User: What is the target, and what is meant to bind it?

Expert: The target is a periplasmic heavy metal sensor from Acidipila sp. EB88, possibly one domain of it. The binder is a nanobody. All structures and binding outcomes here are computed, not measured.

User: These are the sequences, each numbered consecutively from its first residue.

Target: MSPDRELEHLTKALNLSSDQQAQIKPILQDRQTQMMQIHEDTSTARPDKMAKMKSLDEASNSKLEAVLTADQKPKYEKMIADRKARMQEMRESHQNGGDAQPQ

Starting nanobody: QVQLQESGGGLVQPGGSLRLSCAASGFTFSNFNMGWFRQAPGKEREFVAASSAGGGSTNYADSVKGRFTISTDNAKNTVYLQMNSLNSGDTAVYYCAASVYPIIEDPRAEDFNYWGQGTQVTVSS

Modelled complex:
Amino acid sequence: MSPDRELEHLTKALNLSSDQQAQIKPILQDRQTQMMQIHEDTSTARPDKMAKMKSLDEASNSKLEAVLTADQKPKYEKMIADRKARMQEMRESHQNGGDAQPQ
Amino acid sequence: QVQLQESGGGLVQPGGSLRLSCAASGFTFSNFNMGWFRQAPGKEREFVAASSAGGGSTNYADSVKGRFTISTDNAKNTVYLQMNSLNSGDTAVYYCAASVYPIIEDPRAEDFNYWGQGTQVTVSS
């Protein structure tokens, strides 16, 4: 999701205040800028790029949670966990698609 | 350096089929969304299909569901669009696109960071 679309999604899901939106927007924009820099770096091997992207996501999530209230944080963490679970399920389904075993 | 190159466009009769290809480089291909968009003359670029890198999830525009299939070949860093049952409404320049975001559930053009040059598909009446 683009930073603007992600902010809109988070605003709806977490009922973000205007002040929270103003603080979160630059966090999302910075994550996009750094993600693009990682992808455009031709000197970094693919496993190291994956590690940098993971660290960037973790750092960005921590900054975002620092803006959230105690009631909003669990909702955000559930959103992240649900997306990770769906992503992992999709990867496992694809990797096993040609090797599916009878149940 | 990220590069995307489309091929496979051309002229086809209504009801015909084409397969588009897009070679991608400079990505960790397996973790990122690849997509197809199209632009008819005088219209905005519209979403056609998307796949997670590695093909774990696919999304299609309603206008192409059941007729178009997106697929990937990870060994070749290539994404494909199989287009069947083509009609005049499918006439457009087709663009391959890539997103640096790991997950896109509702793909829009603004979510994609890298774009190919496009390949023309023309469905003759």

What is the site like?

Expert: It is mostly helical, mixes methionines with charged and polar residues, and includes the target's N-terminus. Each mutant is compared with the baseline, the best design so far.

User: How does Val100Trp/Tyr101Leu look for binding?

Expert: Poor; predicted binding deteriorates. Both mutations are in CDR3, but neither the starting nanobody nor the mutant docks convincingly, so contacts cannot explain the decline.

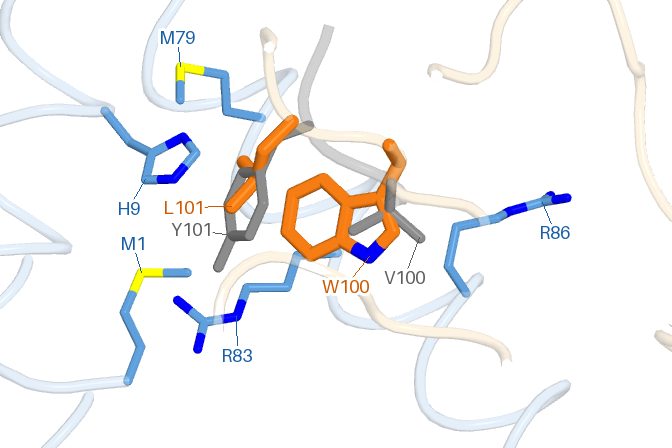
Val100Trp/Tyr101Leu near target Met1, His9, Met79, Arg83 and Arg86, with old side chains gray, new ones orange and target residues blue. Dashes in these pictures mark polar contacts in a single prediction; some don't hold up in repeat predictions, and the text doesn't count them.

User: Should Tyr101Phe bind worse than the baseline?

Expert: No, it is predicted to bind about the same. The ring, now without its hydroxyl, rests against target Gln32 and Met35, but the start offers no reliable pose for comparison.

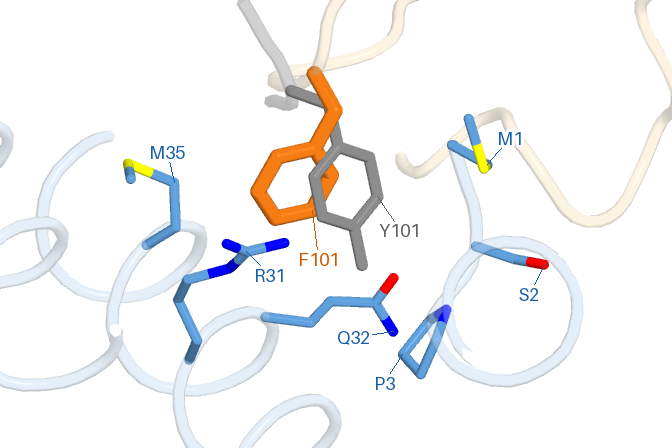
Tyr101Phe with target Gln32, Met35 and nearby residues.

User: Would Asn31Asp make a stronger or weaker binder?

Expert: Neither; the prediction is comparable. CDR1 gains a negative charge, yet the nanobody's placement stays uncertain.

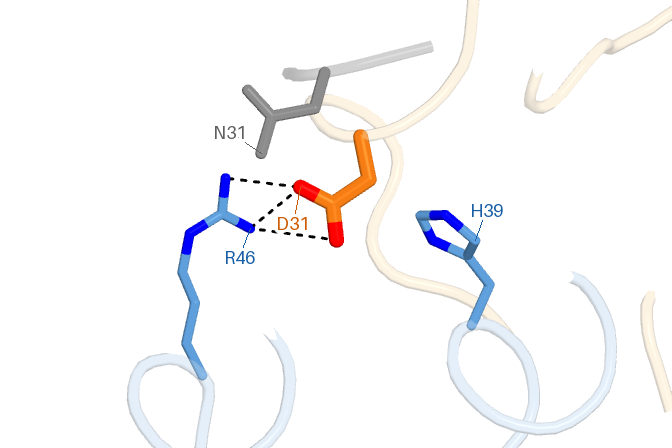
Asn31Asp with target His39 and Arg46.

User: What happens to affinity with Glu105Arg?

Expert: Predicted affinity holds steady. This reverses a CDR3 charge, with no dependable contacts before or after.

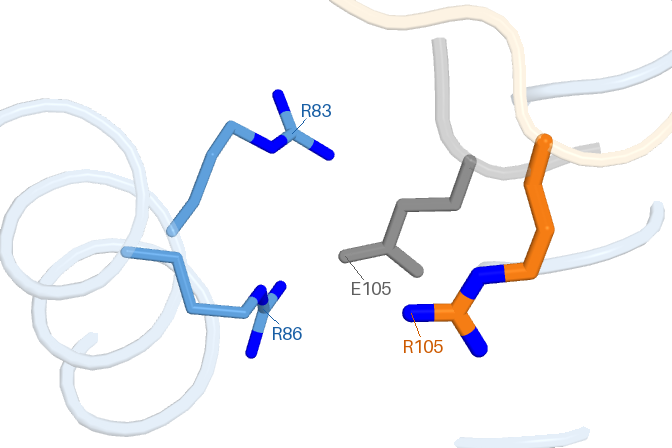
Glu105Arg with target Arg83 and Arg86.

User: How does Asn31Asp/Arg108Glu look?

Expert: Unremarkable, with predicted binding unchanged. Binder Asp31 forms a salt bridge with target Arg46 and a backbone hydrogen bond to His39, while Glu108 in CDR3 pairs with target Arg5. The charges are complementary but bring no overall gain, so the start remains the baseline.

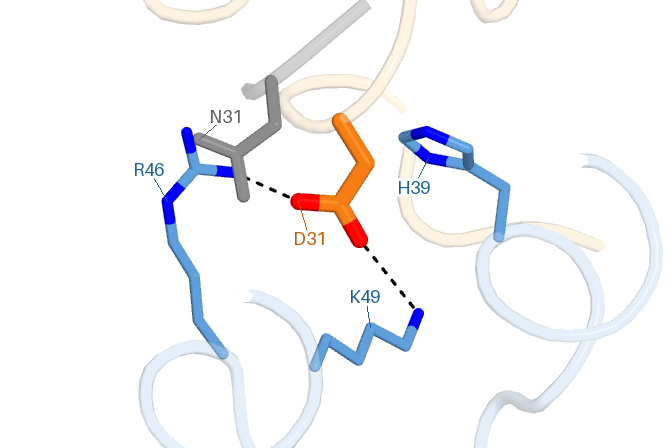
Asn31Asp, from the double mutant, with target His39, Arg46 and Lys49.

User: Is Asn33Arg likely to bind worse?

Expert: No, it is predicted to bind better, and it becomes the baseline. The nanobody now has a defined pose, although Arg33 in CDR1 makes no consistent contact with the target. Its effect may be indirect, perhaps through the shape of the loops.

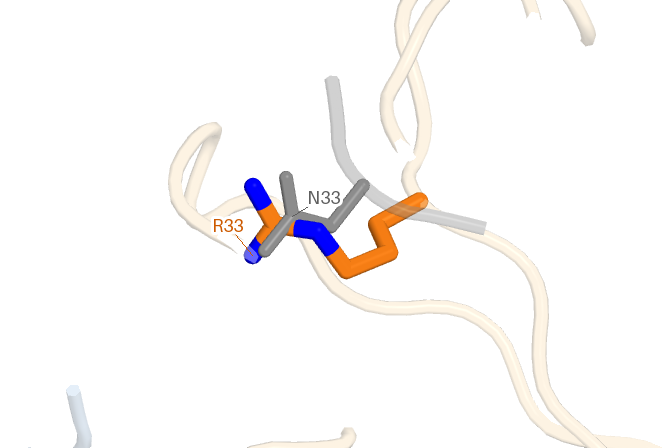
Asn33Arg, with no target residue close enough to draw.

User: With Asp106Ala, is the binder stronger or weaker?

Expert: Much weaker, by prediction. Asp106 in CDR3 holds target Arg5 through a salt bridge and a backbone hydrogen bond. With alanine the pose becomes unreliable, suggesting that this charge pair helps anchor the loop.

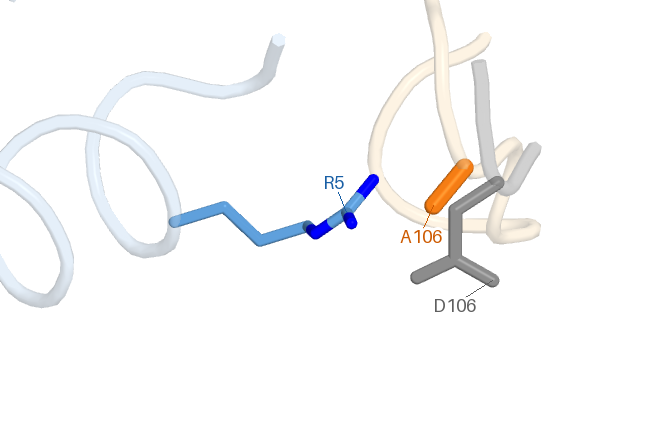
Asp106Ala with target Arg5.

User: What does Arg108Gln do to affinity?

Expert: Predicted affinity falls. Binder Arg108 lies against target Arg5 despite their like charges, and glutamine keeps that contact without the repulsion. Elsewhere, binder Ser57 gains contact with target Met90, while Ser30 loses a hydrogen bond to target Arg46. That loss may contribute, but the local contacts do not explain the drop.

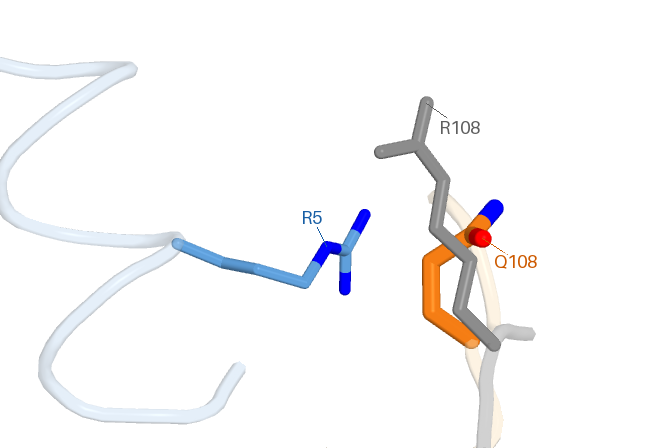
Arg108Gln with target Arg5.

User: How does Asp111Ser look for binding?

Expert: Very poor; predicted binding deteriorates sharply. Asp111 in CDR3 touches target Met1, hydrogen-bonds to the backbone of Ser2 and forms a salt bridge with Arg5. Serine is shorter and uncharged, so it probably cannot hold this network together, and no clear pose remains.

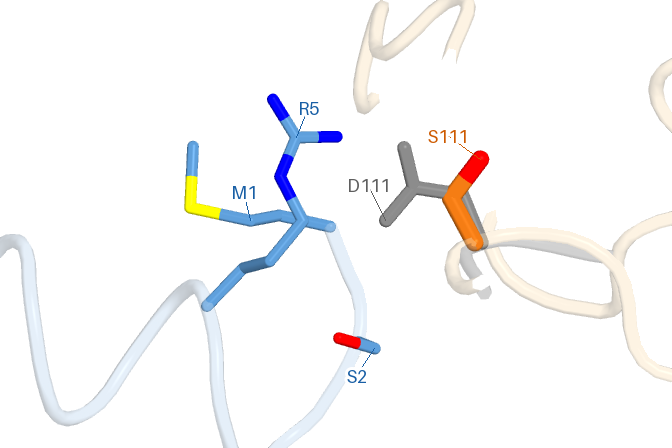
Asp111Ser with target Met1, Ser2 and Arg5.

User: Should Ser57Ala bind worse than the baseline?

Expert: No, about the same is expected. Ser57 in CDR2 only grazes target Met90, whereas alanine settles against it, as does binder Ile103. Binder Pro102 loses contact with target Met87, so the changes may cancel.

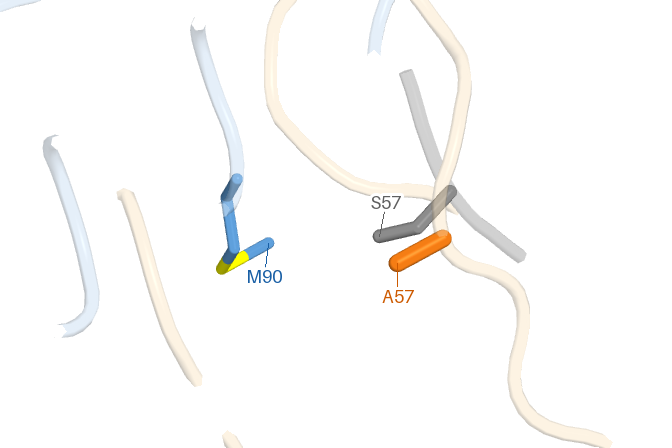
Ser57Ala with target Met90.

User: Would you call Asp106Ser stronger or weaker?

Expert: Weaker, in the prediction. Serine keeps the backbone hydrogen bond to target Arg5 but loses the salt bridge. It costs less than alanine, yet both results point to the value of the negative charge.

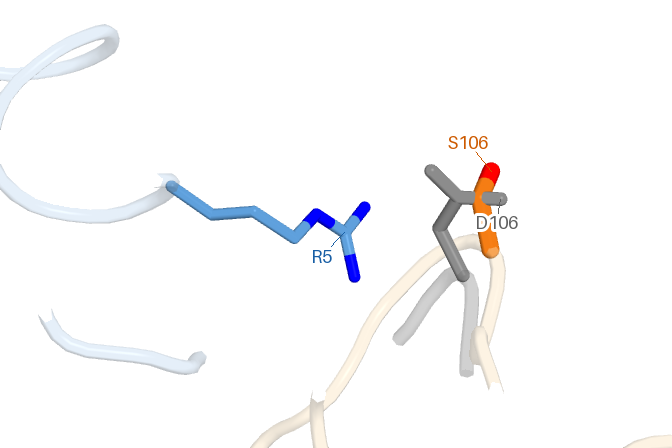
Asp106Ser with target Arg5.

User: What happens to affinity with Phe32Asn/Tyr101Phe?

Expert: Predicted affinity rises, and both mutations join Arg33 in the baseline. In CDR1, binder Phe32 lies against target His39, whereas Asn32 has no lasting contact, and neighboring Asn31 also leaves His39. Binder Phe101 keeps tyrosine's contacts with target Gln32 and Met35, but loses the hydrogen bond to Gln32 and the contacts with Met1 and Ser2.

Meanwhile, in CDR2, the Gly54 backbone gains a hydrogen bond to target His94 and Ser57 meets Met90, so the nanobody may sit better overall. Neither mutation can take sole credit, since Tyr101Phe appears alone only in the starting design.

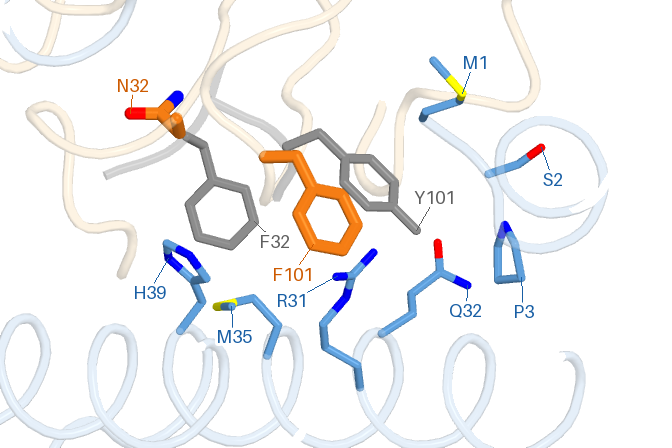
Phe32Asn/Tyr101Phe with target Gln32, Met35, His39 and nearby residues.

User: How does Ser52Tyr look?

Expert: Unremarkable; predicted binding is unchanged. The ring leans on target Met90, which this CDR2 serine scarcely reaches, and binder Thr28 and Val100 gain backbone hydrogen bonds to target His39. As at position 57, more contact with Met90 brings no net benefit.

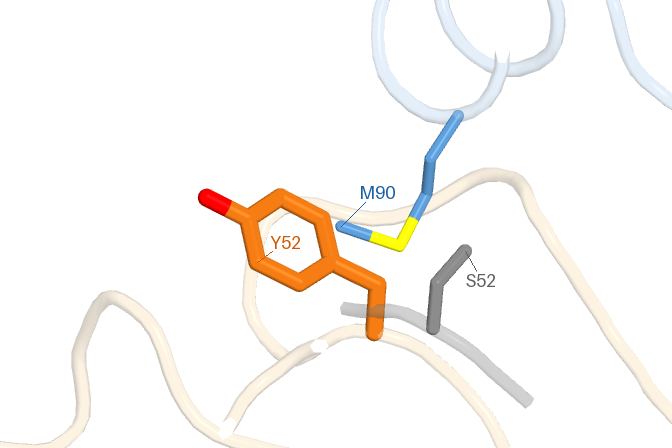
Ser52Tyr with target Met90.

User: Is Gly26Gln/Asp111Asn likely to bind worse?

Expert: Yes, far worse by prediction, with no trustworthy pose. Gly26 in CDR1 only brushes target His39, while Asp111 engages Met1, Ser2 and Arg5. Asparagine has a similar shape but cannot form the salt bridge. Given the serine result, lost charge is the likelier cause, though Gln26 may contribute.

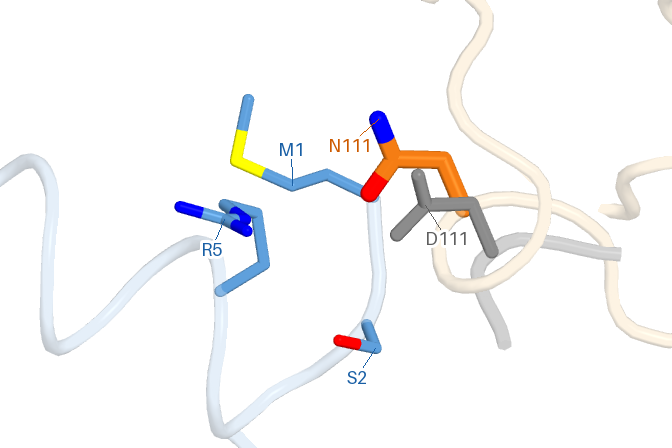
Asp111Asn, from the double mutant, with target Met1, Ser2 and Arg5.

User: Does Tyr114Asn give a stronger or weaker binder?

Expert: A much weaker one is predicted. Tyr114, at the end of CDR3, rests against target Met36 and Glu40 and hydrogen-bonds to Glu40. Asparagine probably lacks the reach and nonpolar surface to do both jobs, and the docking becomes uncertain.

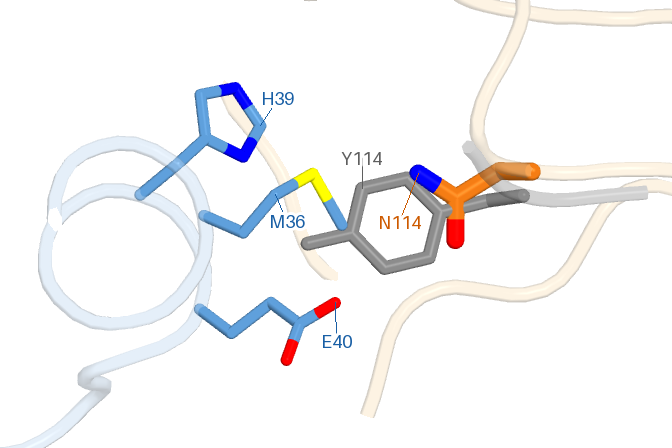
Tyr114Asn with target Met36, His39 and Glu40.

User: What happens to affinity with Ser30Ile?

Expert: Predicted affinity rises, making this the baseline. Ser30 in CDR1 makes only glancing contact with target Arg46 and Met50. Isoleucine nestles against Arg46 and Met53, and its backbone hydrogen-bonds to His39. The larger nonpolar side chain plausibly suits the methionine and the arginine's hydrocarbon stem.

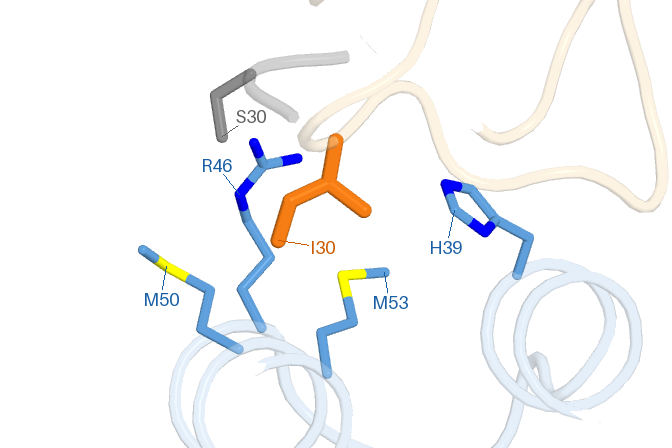
Ser30Ile with target His39, Arg46, Met50 and Met53.

User: Which design is best overall?

Expert: The one carrying Ser30Ile/Phe32Asn/Asn33Arg/Tyr101Phe. It is predicted to bind far better than the start, with moderate confidence in its interface.

Its sequence: QVQLQESGGGLVQPGGSLRLSCAASGFTFINNRMGWFRQAPGKEREFVAASSAGGGSTNYADSVKGRFTISTDNAKNTVYLQMNSLNSGDTAVYYCAASVFPIIEDPRAEDFNYWGQGTQVTVSS

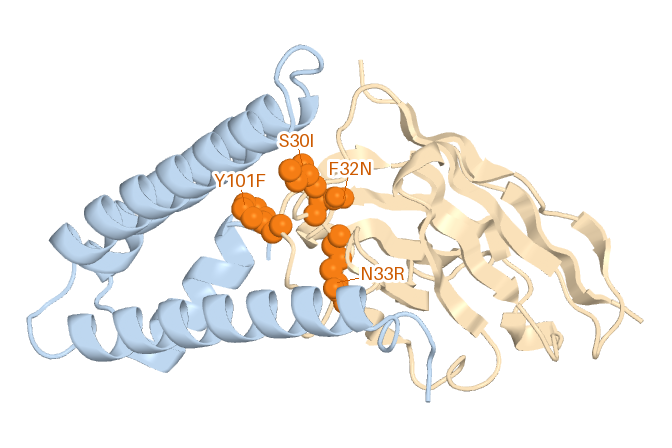
The final complex, with the target pale blue, the binder pale orange and the mutated side chains as orange spheres.

User: So what does this target want from a binder?

Expert: The predictions favor acidic side chains at binder positions 106 and 111, both paired with target Arg5, and tyrosine at 114 against target Met36 and Glu40. They also favor nonpolar bulk at binder position 30, facing target Arg46 and Met53, along with Arg33 and the Asn32/Phe101 pair, whose benefits may be indirect.

In the final model, binder residues 100 to 103 supply a nonpolar surface, with Val100 against target Met35, Met36 and His39, and Pro102 and Ile103 against Met87. Binder Glu105 pairs with target Arg86, and the CDR1 backbone hydrogen-bonds to His39. These contacts are less well tested.

The predictions argue against neutralizing either aspartate, swapping Tyr114 for a small polar residue, or replacing Arg108 with glutamine just to remove a like charge. Extra contact with target Met90 alone appears to offer little.